The starting design was a helical minibinder of 64 residues, modelled against orotate phosphoribosyltransferase from Brucella suis. All structures and changes in binding described here were computed, not measured.

Target sequence: MNTDDVLAVFREAGAILEGHFILTSGLRSPVFLQKARVFMHADKTEKLCKALAEKIRAADLGPIDYVVGPAIGGLIPSYETSRHLGVPSVWVERENGVFRLRRFDVPKGARVVIVEDIVTTGLSIRETIDCMKDLGIEVVAAACIVDRSAGKADVGTRLISLAEYEVPAYPADKLPPELAAIPAVKPGSRNI

Starting design: NLLKILKKFYEAKVGADGDDDLIAEAIDAVAAESEETAEFKKKYSDAELYELLKLYRRYAEENQ

Structure prediction before any mutation:
Amino acid sequence: MNTDDVLAVFREAGAILEGHFILTSGLRSPVFLQKARVFMHADKTEKLCKALAEKIRAADLGPIDYVVGPAIGGLIPSYETSRHLGVPSVWVERENGVFRLRRFDVPKGARVVIVEDIVTTGLSIRETIDCMKDLGIEVVAAACIVDRSAGKADVGTRLISLAEYEVPAYPADKLPPELAAIPAVKPGSRNI
Amino acid sequence: NLLKILKKFYEAKVGADGDDDLIAEAIDAVAAESEETAEFKKKYSDAELYELLKLYRRYAEENQ
């Protein structure tokens, strides 16, 4: 499964909106991603996470004891990916901006893969790595369904991505003609 | 002056209280507020910014 195959799954889910979007930064983009629209579909989630698990196995990382997902976006992909790897999944969740492993006891020295839905800056993976280090848990790699950084994010470990997709963004005074012709809207993503 | 800039980015990160993409958008919004925040954001990679925000958190906790 390549990047084009992954994006086709996202389009089928209605997760790729095309138009003229005003981003929070004031930049303009012809594309807006609604990632949760993918993972509400069990069949699409299974297809993507099976392919990610295959890629994780091909990376030859040695033993993996757990998959770790950063809440909330990582919950579903990490669980489904762990199902295909044949290992348990756990998650971290933020308390006052800091990830905690609140609900689980993972033994010191356990070997884990962090699974995210989408990497943009890699901050969430870096926060998860810091949480794992504090608990004596070894992160052997991170993985994601989509890397939006075009491979530029330094997440603090090896990153295995199923797809790489840089979303274009333009200053409002330097729009391509095609984008300028489309009425600008703020996306309806108030819950993200 | 550096502390004031770091405070803006830190509060945006914590206030986003969400996934990496929400945090990224909140950080980009702070970078768009002024020339000073824009230059700061350009100076540091995302990984370096994360480390600075961790230092700011420790500073803020010790001085609150």

The binder met the target mainly through helix 2, the loop preceding it, and helix 4. Binder D20 sat against target residues T120 to S124, where a loop runs into a helix, and binder D19 and D21 paired with target K35. Binder helix 4 lay along target L123, R126, E127 and D130, while K13 of binder helix 1 also reached target E127. Each candidate was made from the current lead, initially this design, and compared with it.

The first candidate, K54L, was predicted to have impaired binding. In binder helix 4, K54 had formed a salt bridge with target D130, which leucine only grazed. Losing that charge pair probably outweighed a new contact between binder V14 and target G97. The starting design remained the lead.

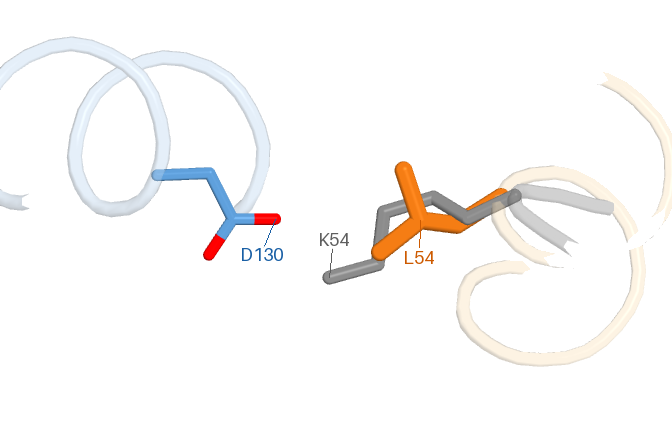
K54L near target D130, with the old side chain in gray, the new one in orange and target residues in blue. Dashes in these pictures mark polar contacts in a single prediction; a bond that most other predictions lack is treated as absent in the text.

The D17H variant appeared, in the prediction, to bind less strongly than the current lead and was set aside. Binder loop residue D17 had only brushed target R94, and histidine made no lasting contact. An acid near that arginine may have been useful even at a distance, although such slight contacts explained little.

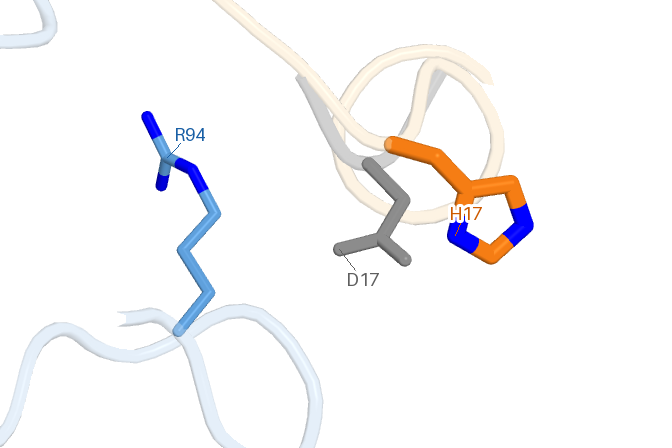
D17H shown with target R94.

The computed effect of D19N was unfavorable for binding, and the mutation was not kept. In the same binder loop, asparagine preserved the hydrogen bonds to the backbone of target I72 and G73 and added one to target E116, but gave up the salt bridge with target K35. That charge pair seemed to matter more than relief from the like charge of nearby target D117. Binder E25 also lost its hydrogen bond to target T24.

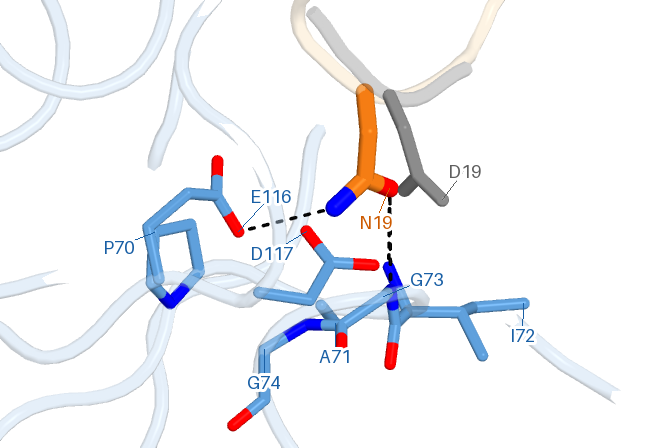
D19N beside target residues P70 to G74, E116 and D117.

When E25Q was introduced into the current lead, predicted binding held about steady. Glutamine at this position in binder helix 2 hydrogen-bonded to target T24 as glutamate had, suggesting that the interaction needed a polar group but no charge. With no clear gain, E25 was retained.

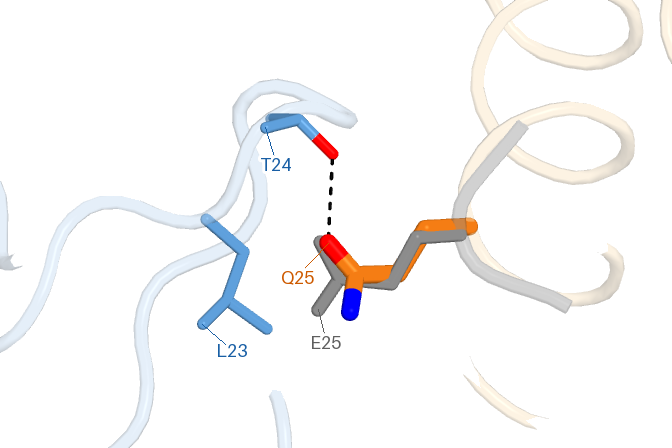
E25Q next to target L23 and T24.

The K13Y variant was predicted to form a tighter complex than the current lead. In binder helix 1, K13 had paired with target E127 but lay close to the positive charge of target R94. Tyrosine hydrogen-bonded to both and rested against them and target L123, so a neutral, polar ring plausibly suited this mixed surface better. Elsewhere, binder D21 gained bonds to target T120 and R148, while binder G18 and D19 lost some contacts. K13Y was carried forward as the new lead.

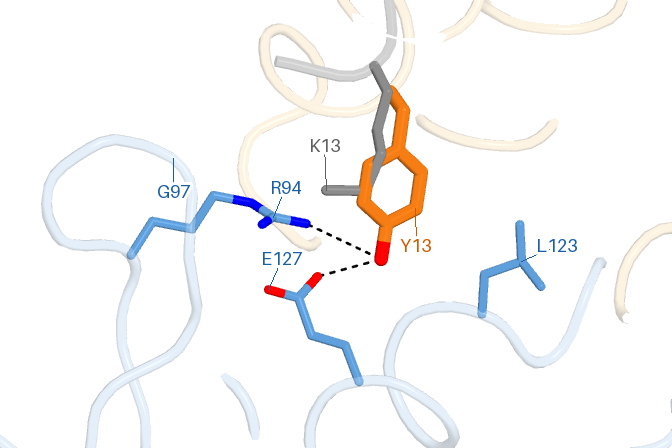
K13Y among target R94, G97, L123 and E127.

With D20F, the binder was expected to bind far less strongly. D20, at the start of binder helix 2, had hydrogen-bonded to the backbone of target T120, T121, G122 and L123. A run of backbone amides leading into a helix is a classic site for a small anion, and phenylalanine offered neither charge nor hydrogen bonding. The variant could not be placed reliably on the target and was dropped.

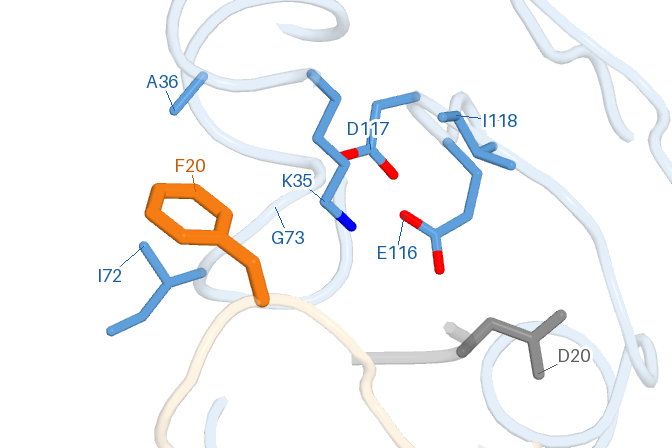
D20F laid onto the earlier design's pose, with target K35, A36, I72, G73 and E116 to I118.

Predicted binding was essentially unchanged by D21E. The longer acid in binder helix 2 kept the salt bridge with target R148 and the contact with target I118, and exchanged a hydrogen bond to target T120 for a salt bridge with target K35. These changes apparently balanced, and the lead kept D21.

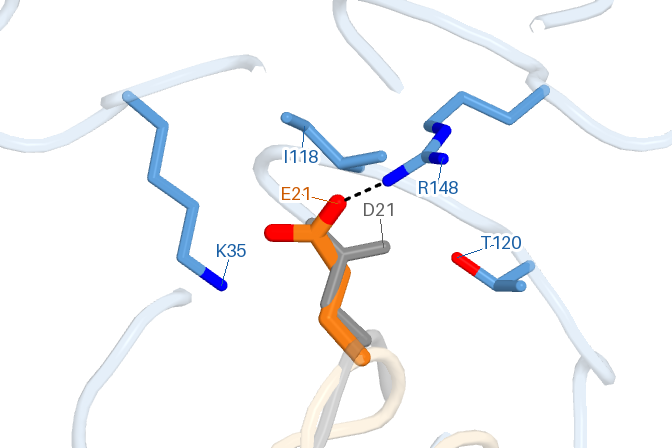
D21E with target K35, I118, T120 and R148.

In the modelling, the V14E variant appeared to bind more strongly than the current lead. V14, in binder helix 1, had lain against target G97, whereas glutamate only skimmed target G97 and R94. The benefit may have been indirect: binder D17 now formed a salt bridge with target R94, binder D20 touched target S124, and binder R57 hydrogen-bonded to the backbone of target N96, although binder Y13 lost some packing. V14E joined K13Y in the lead.

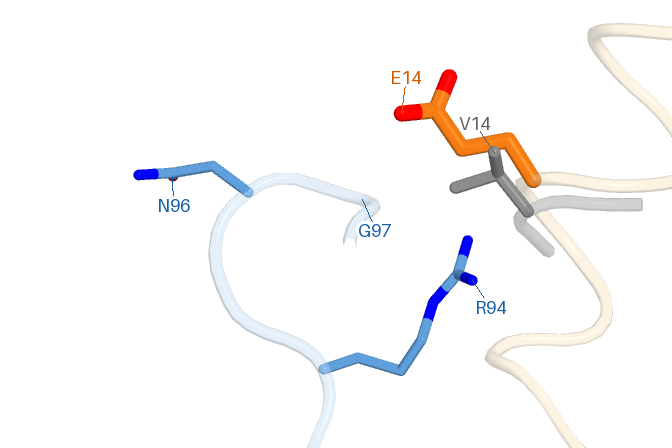
V14E near target R94, N96 and G97.

The predicted effect of I23N was strongly unfavorable, and the lead stayed as it was. I23, in binder helix 2, had made a hydrophobic contact with target L123, which asparagine replaced with a hydrogen bond to target S124. That bond was probably poor compensation for uncovering the leucine. The links from binder D17 to target R94 and from binder E25 to target T24 also disappeared.

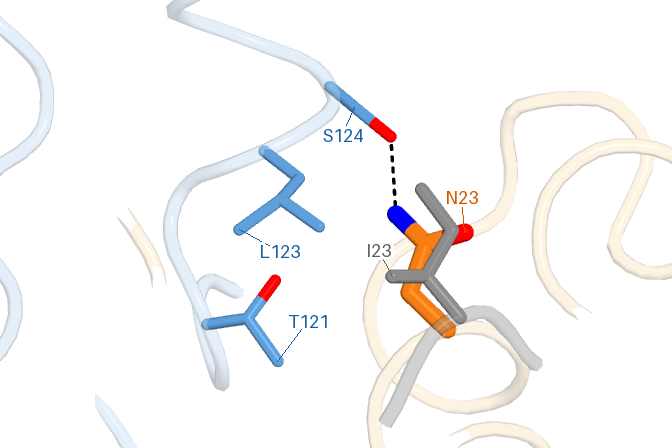
I23N beside target T121, L123 and S124.

When D46E was introduced, computed binding declined sharply, so it was not adopted. D46, in binder helix 4, had rested against target T121, and glutamate touched both that residue and target L123. However, binder A47 lost contact with target R126, and binder D17 lost its salt bridge. The extra length may have disturbed the seating of the helix, though the local contacts did not account for so large a decline.

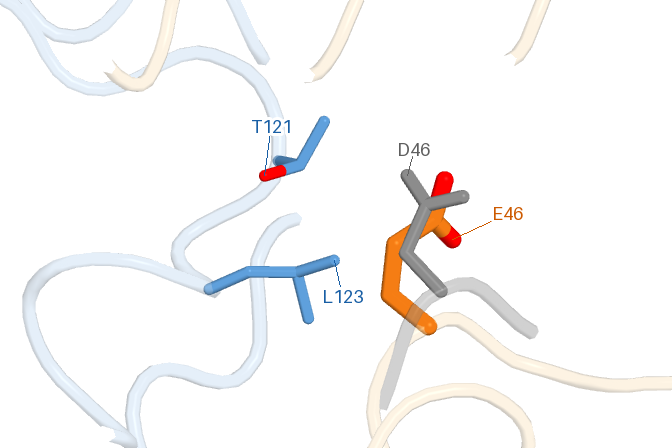
D46E against target T121 and L123.

The D20L complex was predicted to be far less tight than that of the current lead, and the candidate was discarded. Leucine branches as aspartate does but cannot accept hydrogen bonds from the backbone of target T120 to L123. No dependable binding arrangement emerged, suggesting that a roughly similar shape was insufficient.

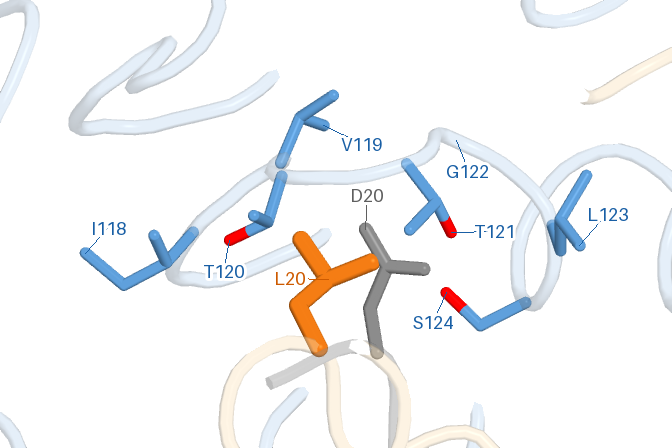
D20L laid onto the earlier design's pose, with target residues I118 to S124.

A binder carrying D20Q was expected to bind much less strongly, and D20 was retained. Glutamine can form hydrogen bonds, but it is neutral and longer than aspartate, and this variant also lacked a reliable placement. Together, the substitutions suggested that the target loop favored a short, negatively charged side chain, although they did not separate size from charge.

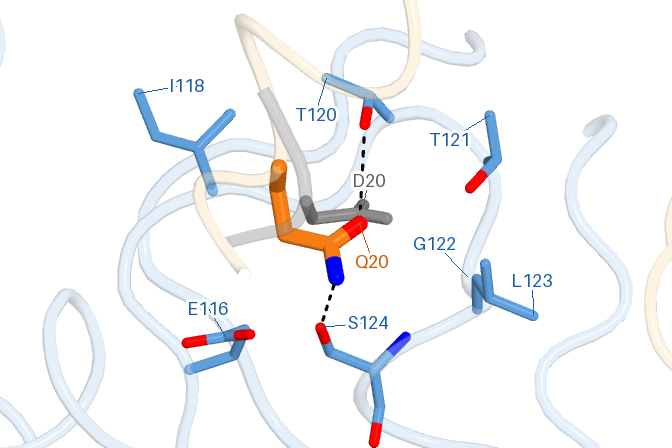
D20Q with target E116, I118 and T120 to S124.

Predicted binding was greatly impaired by Y50W, which was not kept. In binder helix 4, Y50 had spanned target L123, R126, E127 and D130, hydrogen-bonding to the last. Tryptophan kept that bond but no longer lay against target L123 or D130, and neighboring binder A47 left target R126. The larger ring seemed to fit this helical face poorly, despite a new salt bridge between binder R57 and target E127.

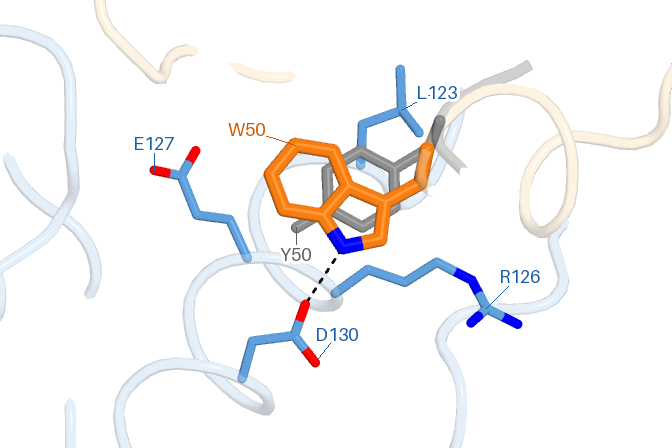
Y50W against target L123, R126, E127 and D130.

The A29L variant appeared in the computation to bind less strongly than the current lead and was set aside. At this position in binder helix 2, alanine and leucine alike made only glancing contact with target T24 and S25. The added bulk brought no new interaction, and the salt bridge from binder D17 to target R94 was lost, but the local contacts gave no clear cause.

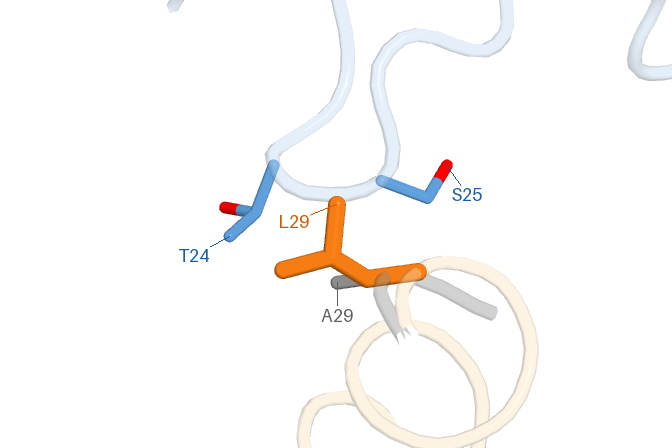
A29L near target T24 and S25.

The modelled effect of D46M was unfavorable, leaving the lead unchanged. Methionine touched target T121 as aspartate had, while binder D17 again lost its salt bridge. Since both a longer acid and a longer neutral residue had fared worse, side-chain length may have mattered at binder position 46, though the contacts did not establish this.

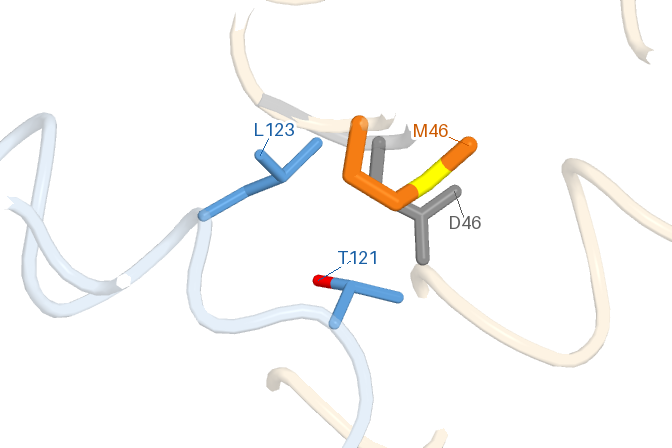
D46M beside target T121 and L123.

On introducing D21W, predicted binding fell steeply, and the mutation was dropped. In the current lead, binder D21 formed salt bridges with target K35 and R148 and a hydrogen bond with target T120. Tryptophan gave these up for contact with target F32. Given that glutamate had been tolerated, this basic patch appeared to favor an acid.

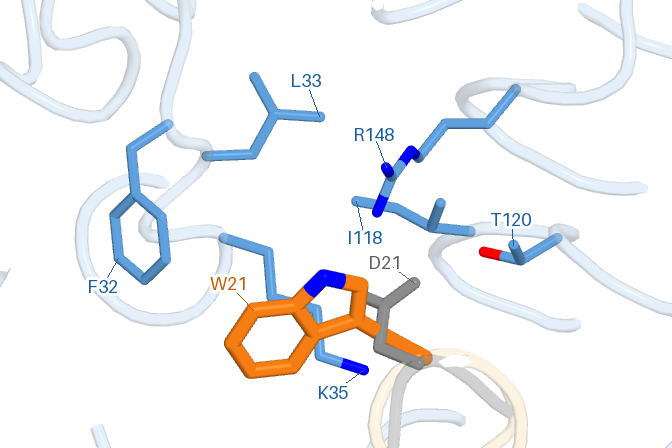
D21W among target F32, L33, K35, I118, T120 and R148.

The E25A variant was computed to form a much less tight complex than the current lead and was not adopted. Alanine hydrogen-bonded to target T24 only through its own backbone, and binder D17 lost its salt bridge. As glutamine had served about as well as glutamate, the loss of a long, polar side chain was the likelier cause than the loss of charge.

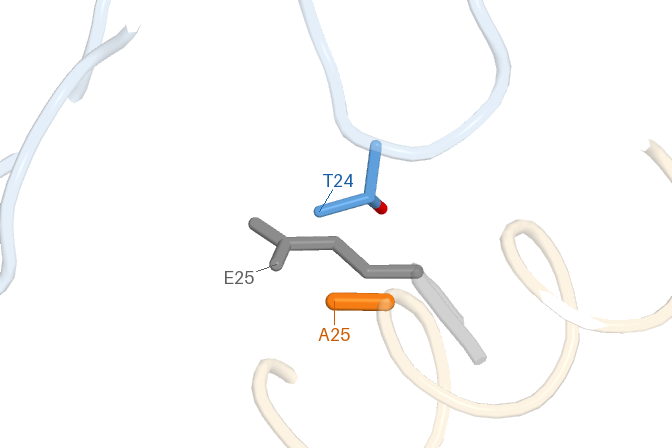
E25A next to target T24.

With D17L, the binder was predicted to bind far less strongly, and the lead was retained. Binder D17 had lain against target R94 in a salt bridge, whereas leucine made only faint contact with target A71 and I72. Binder D21, E25 and R57 also lost bonds to target K35, T24 and N96, respectively. As with histidine, removing the acid near target R94 seemed costly, perhaps more so once the salt bridge had formed.

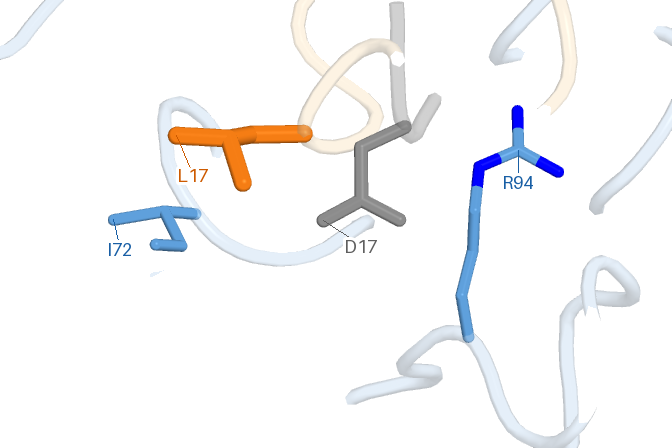
D17L shown with target I72 and R94.

The best design overall carried K13Y and V14E. It was predicted to bind far better than the starting design, and its interface was modelled with confidence.

Final design: NLLKILKKFYEAYEGADGDDDLIAEAIDAVAAESEETAEFKKKYSDAELYELLKLYRRYAEENQ

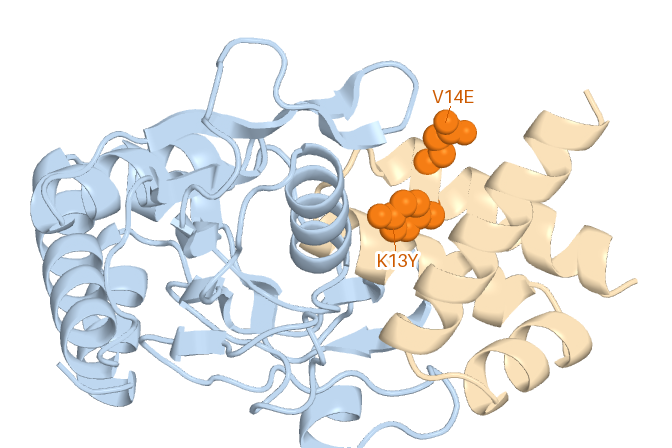
The final complex, with the target in pale blue, the binder in pale orange and the side chains that differ from the start as orange spheres.

For this target, the predictions favored an acidic cluster around the start of binder helix 2. Aspartate at binder position 20, held by the backbone of target T120 to L123, tolerated none of the replacements tried. Acids were also preferred at binder position 17 for target R94, at 19 for target K35, and at 21, where aspartate or glutamate could pair with target K35 and R148. Binder position 25 favored glutamate or glutamine to hydrogen-bond with target T24.

Around target L123, the predictions favored isoleucine at binder position 23 and tyrosines at 13 and 50, combining nonpolar contact with tyrosine hydrogen bonds to target E127 and D130. Lysine at binder position 54 complemented target D130, and glutamate at 14 seemed to help indirectly. The predictions argued against neutralizing the acidic cluster or K54, making position 23 polar, trimming position 25 to alanine, or enlarging the binder side chains at 29, 46 and 50.